# Mutating a helical minibinder against Ribonuclease HI

Target, Ribonuclease HI: MSKYIAYTDGGCQNTSVYGEGGSAYLIIHKREVVKTASKGFLYTTSNRMEMLAIISAVCSVPEGSDLIVYSDSKYAINVFSGIWKPKKNRDLIIKYNERVKTLSSVYFRWIKGHNGDKYNELVDSMCTNSINEIVQLHNLPNDRFKKVKVQLSFKFN

Starting minibinder, 92 residues: QLNPFEPLTPDEFAELVLELAAIAIAAFGPYKDDPRRFVRLMRRYARERGVSDIMLEHALRNAARNLGSPELYEATTRWANGEDDDDQERAQ

The site is built mostly from target loops. Helix 1 of the binder lies against target V17 and Y18, while helix 3 runs past target N14, T15, T44 and T45. Helices 3 and 4 both reach target K88, and helix 4 also meets target N47. The target's C-terminal tail follows helix 1 and brings F154 and F156 against binder helices 1 and 2.

All structures and changes in binding described here are computed predictions, and none is a measurement. Each round mutates the current lead, meaning the best design so far, and is compared with it.

## Helix 1 and target V17

Round 1 introduces L18R, and predicted affinity drops sharply. In the starting design, binder L18 rests against target V17 and V148. The arginine variant has no reliable placement on the target, so its contacts cannot be read. A likely cause is that a charged group now sits between two valines, which cannot compensate it for the water it loses. The starting design remains the lead.

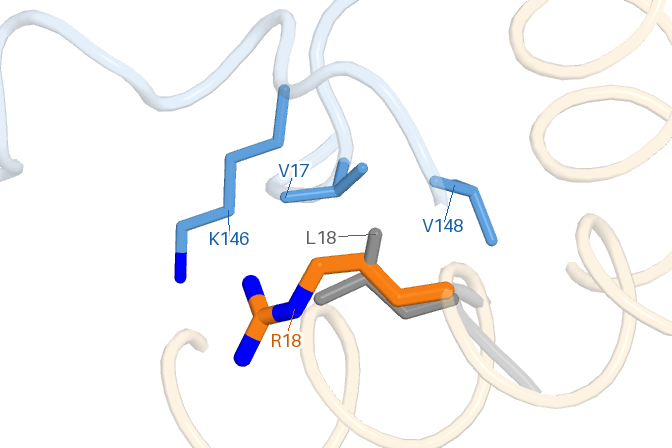
L18R, laid onto the earlier design's pose near target V17, K146 and V148, with the old side chain gray, the new one orange and target residues blue. Dashes in these pictures mark polar contacts in a single prediction; the text counts only contacts that most of the models share.

Round 2 combines A14P and N81T, and the modelled variant binds far less favorably than the current lead. Binder A14 packs against target V17 and Y18, while binder N81, in helix 4, hydrogen-bonds to target N47 and touches Y75. Again no dependable complex emerges. Proline lacks the backbone NH that a helix uses for hydrogen bonding and may distort helix 1, while the shorter threonine may fail to reach target N47. Either could be responsible, and both are discarded.

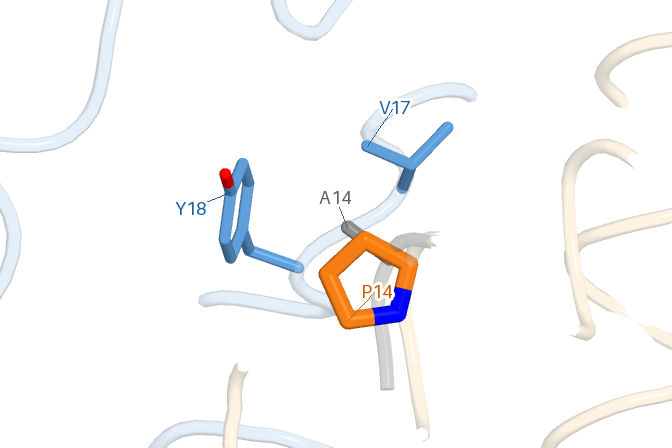
A14P beside target V17 and Y18.

Round 3 makes V17M on the binder, and interaction with the target is predicted to be disfavored. Methionine touches target V17 just as the binder's valine does, and binder P10 picks up target L140. In helix 3, however, binder H58 loses its packing on target N14 and its hydrogen bonds to the backbone of N14 and S16. The longer side chain may shift the binder enough to loosen the neighboring helix, and valine is kept.

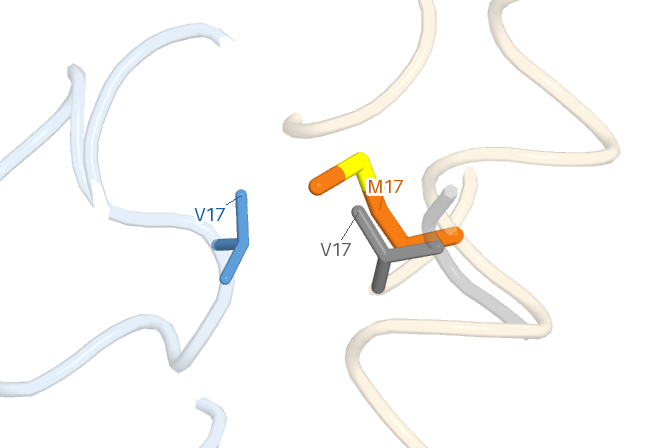
Binder mutation V17M beside target V17.

## Helix 3 and the target loop around N14

With R65H in place in round 4, predicted binding rises. Binder R65 hydrogen-bonds to target T15 and packs against T15 and F145, whereas histidine keeps only the packing on T15. Binder D86 also loses a backbone hydrogen bond to target K87, so the contacts do not explain the gain. One possibility is that a compact, mostly neutral ring is easier to accommodate than a long cation near the target's lysine-rich tail. R65H is carried forward.

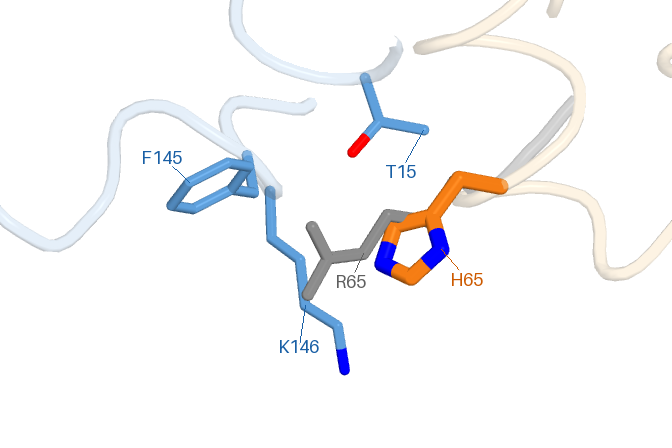
R65H with target T15, F145 and K146.

Round 5 pairs L18I with N66L, and predicted affinity goes down. In the current lead, binder L18 touches target V17 and K147; isoleucine touches V17 and V148 instead. Leucine at binder position 66 packs on target V148 as the asparagine does.

Binder A21, I25 and Y45 gain contacts with the target's tail, but binder H58 loses its hold on target N14 and binder N62 loses its hydrogen bond to the backbone of target T15. As in round 3, added nonpolar contact comes with lost backbone hydrogen bonds, which suggests a poor exchange. The two mutations cannot be judged separately, and neither is retained.

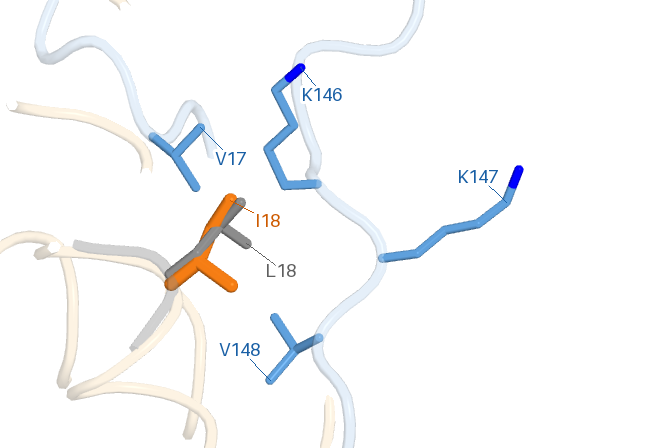
L18I with target V17, K146, K147 and V148.

Round 6 introduces H58R and R61Y, and in the modelled complex this variant binds more favorably than the current lead. Binder R58 preserves the histidine's hydrogen bonds to the backbone of target N14 and T44, though it gives up S16 and G19. Binder Y61 covers both target N14 and T15, where the arginine it replaces touches only N14. Elsewhere, binder E19 forms a salt bridge with target K149, binder I54 meets target R48, and the backbone of binder A80 hydrogen-bonds to target N47.

Arginine is well suited to donating hydrogen bonds to exposed backbone carbonyls, and tyrosine offers a broad face to lay against a loop. Either or both may account for the gain, and the pair is carried forward.

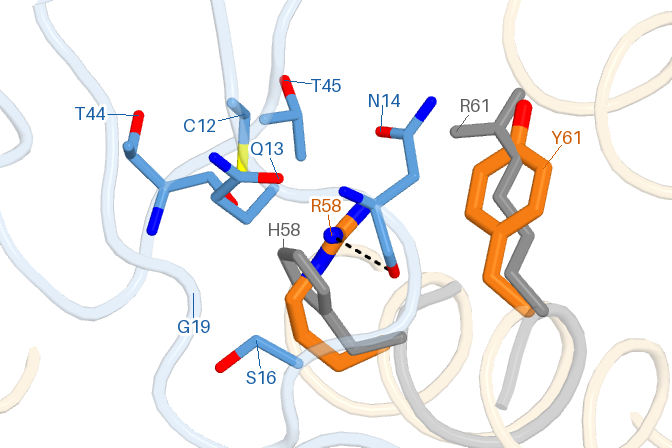
H58R and R61Y among target residues including N14, S16, G19 and T44.

## Helices 3 and 4 around target N47 and K88

Under the A80G mutation of round 7, interaction with the target is predicted to be essentially unaffected. Binder residue 80 hydrogen-bonds to target N47 through its backbone, and glycine keeps that bond. Binder H65 also gains contact with target F145. The alanine methyl group appears to contribute little at the interface, and the lead is unchanged.

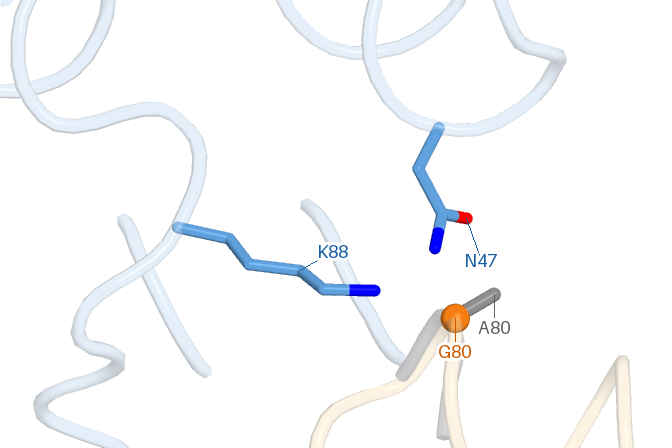
A80G near target N47 and K88.

With E57N and R58K in place in round 8, predicted binding stays about level. Binder E57 packs on target T45 and forms a salt bridge with K88, whereas asparagine only grazes T45. Lysine at binder position 58 keeps the hydrogen bond to the backbone of target T44 and touches G19, but releases N14. Binder D53 also loses contact with target K88.

These losses have little net effect, so neither the salt bridge nor the bond to target N14 seems indispensable here, although one mutation could be offsetting the other. The lead keeps E57 and R58.

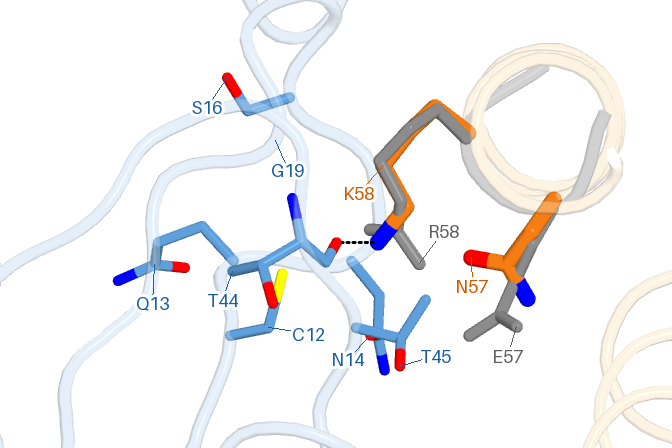
R58K and E57N with target residues including N14, G19, T44 and T45.

Round 9 makes E57R, and predicted affinity is sharply down. The glutamate's contacts with target T45 and K88 give way to a model with no trustworthy binding position. Since neutral asparagine is tolerated in round 8, losing the salt bridge is probably not the whole cause. More likely, a long, positively charged side chain repels or crowds target K88. The mutation is dropped.

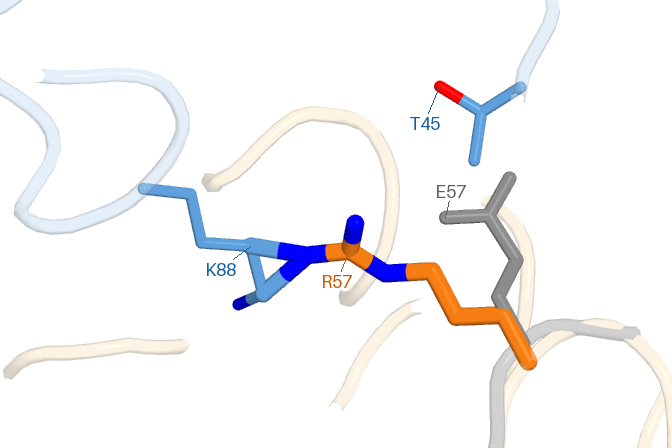
E57R beside target T45 and K88.

Round 10 combines L18P and A80W, and the variant is computed to bind far less favorably than the current lead. Binder L18 packs on target V17 and K147, and the backbone of binder A80 bonds to target N47; the variant cannot be placed with any certainty. Proline may kink helix 1 and remove useful packing, while tryptophan may be too large for a position whose backbone lies so close to the target. The damage cannot be assigned to one of them, and both are set aside.

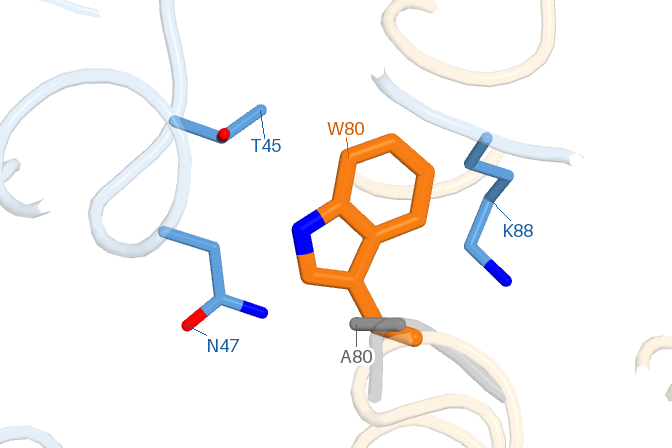
A80W with target T45, N47 and K88.

Round 11 introduces W79F and A91E, and interaction with the target is predicted to be favored. Binder F79 packs on target K88 as the tryptophan does and adds a backbone hydrogen bond to it. Binder D53 and D85 both gain salt bridges with that lysine, and binder E89 comes against target K87. Position 91, in the binder's C-terminal loop, makes no lasting contact as either alanine or glutamate.

The smaller ring may let target K88 settle among the acidic groups, while E91 may add longer-range attraction to the target's lysines. Neither is tested alone, and both are carried forward.

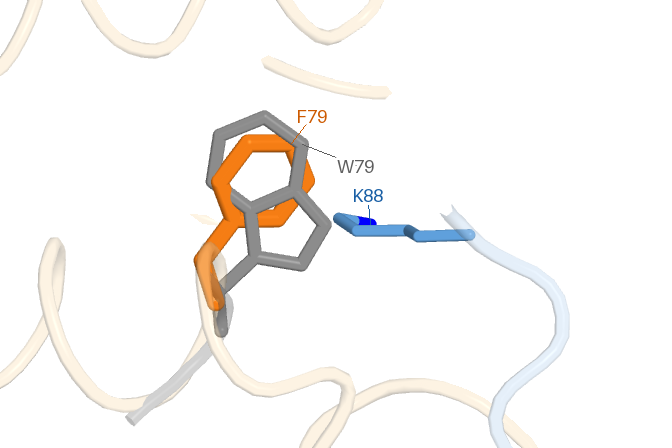
W79F beside target K88.

With D53W in place in round 12, predicted binding holds roughly steady. Binder D53 packs against target K88 and pairs with its charge. Tryptophan gives up the salt bridge but spreads over target T45, R48, K88 and N89, while binder I54 loses contact with R48. The wider packing plausibly just repays what is lost, and the lead retains aspartate.

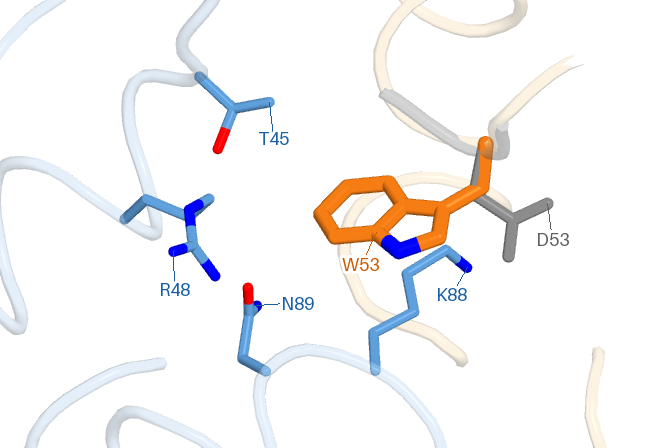
D53W with target T45, R48, K88 and N89.

## Helix 2 and the binder's terminal loops

Round 13 pairs F5Y with F38L, and predicted affinity is about flat. Binder F5, in the N-terminal loop, has no persistent contact, whereas tyrosine reaches target Y43. In helix 2, leucine at binder position 38 packs on target F156 as phenylalanine does, suggesting that this contact does not require an aromatic ring. Binder A22, R58 and N66 lose packing on target K149, N14 and K146, respectively. The lead is unchanged.

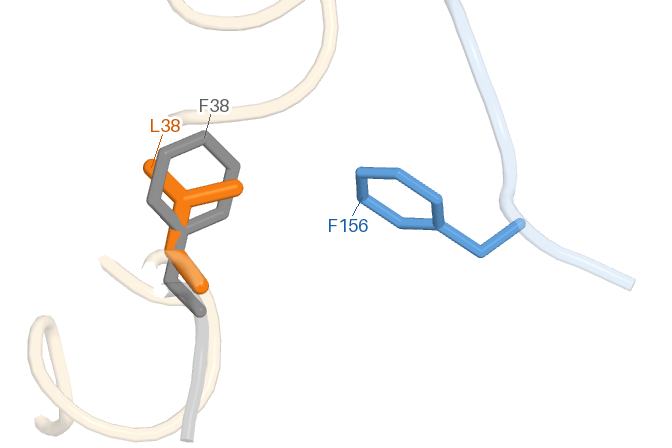
F38L beside target F156.

Round 14 introduces P4M and R90L, and the modelled variant binds about as favorably as the current lead. Both positions lie in the binder's terminal loops, and neither engages the target consistently before or after mutation. Binder R58 loses its packing on target N14, with no evident cost. The new nonpolar side chains apparently find nothing to cover, and they are not adopted.

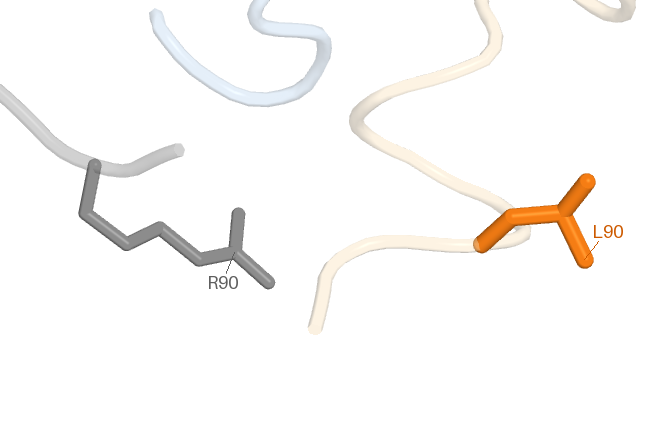
R90L, with the old binder laid onto the new pose and no target residue close enough to draw.

Under N3I and R90E in round 15, interaction with the target is predicted to be largely unaffected. Binder position 3 has no stable contact as either residue. Binder E90, unlike the arginine, brushes target K87, while binder E89 loses its contact with that lysine. The charge reversal may simply exchange one peripheral contact for another, and neither mutation is kept.

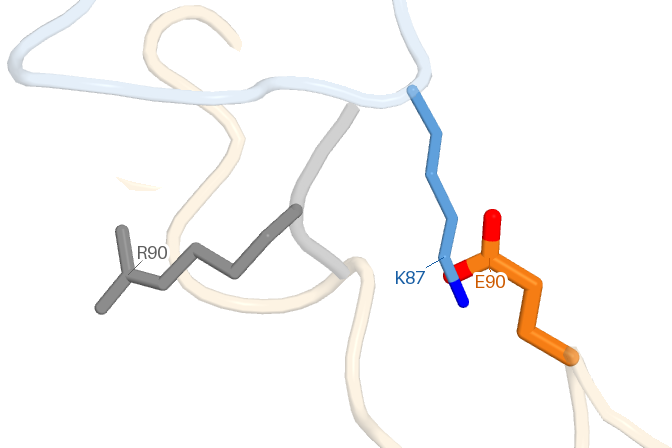
R90E near target K87, with the old binder laid onto the new pose.

## The resulting interface

The best design overall is the lead from round 11, which carries H58R, R61Y, R65H, W79F and A91E. It is predicted to bind far better than the starting design, and its interface is modelled with confidence.

Final sequence: QLNPFEPLTPDEFAELVLELAAIAIAAFGPYKDDPRRFVRLMRRYARERGVSDIMLERALYNAAHNLGSPELYEATTRFANGEDDDDQEREQ

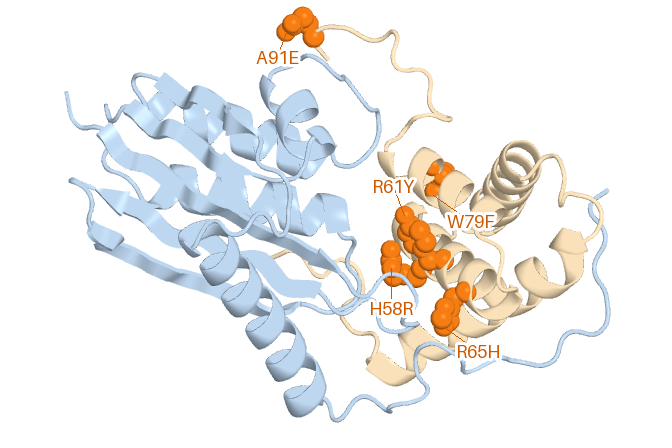
The whole final complex, with the target pale blue, the binder pale orange and the side chains that differ from the start as orange spheres.

## What the target asks of a binder

Around target V17 and Y18, the predictions favor an unbroken helix with a closely fitted nonpolar face, supplied by binder P10, F13, A14, V17 and L18. They disfavor methionine at binder position 17 and arginine at 18, and both variants that place a new proline in this helix fare very poorly, though each carries a second mutation. Target F154 and F156 rest on hydrophobic residues from binder helices 1 and 2, where leucine appears acceptable at position 38.

Along the target's N14 loop and T44, the predictions favor hydrogen-bond donors that reach the backbone, as binder R58 and N62 do, alongside the rings of Y61 and H65. Extra nonpolar contact that comes at the expense of these bonds is best avoided.

Around target K87 and K88, the favored arrangement is binder F79 with acidic neighbors, including D53 and D85. Binder position 57 should be acidic or neutral rather than arginine. Near target N47, a small residue at binder position 80 and asparagine at 81 preserve the modelled hydrogen bonds. The mutations tried at binder positions 3, 4, 5 and 90 offer no clear predicted gain.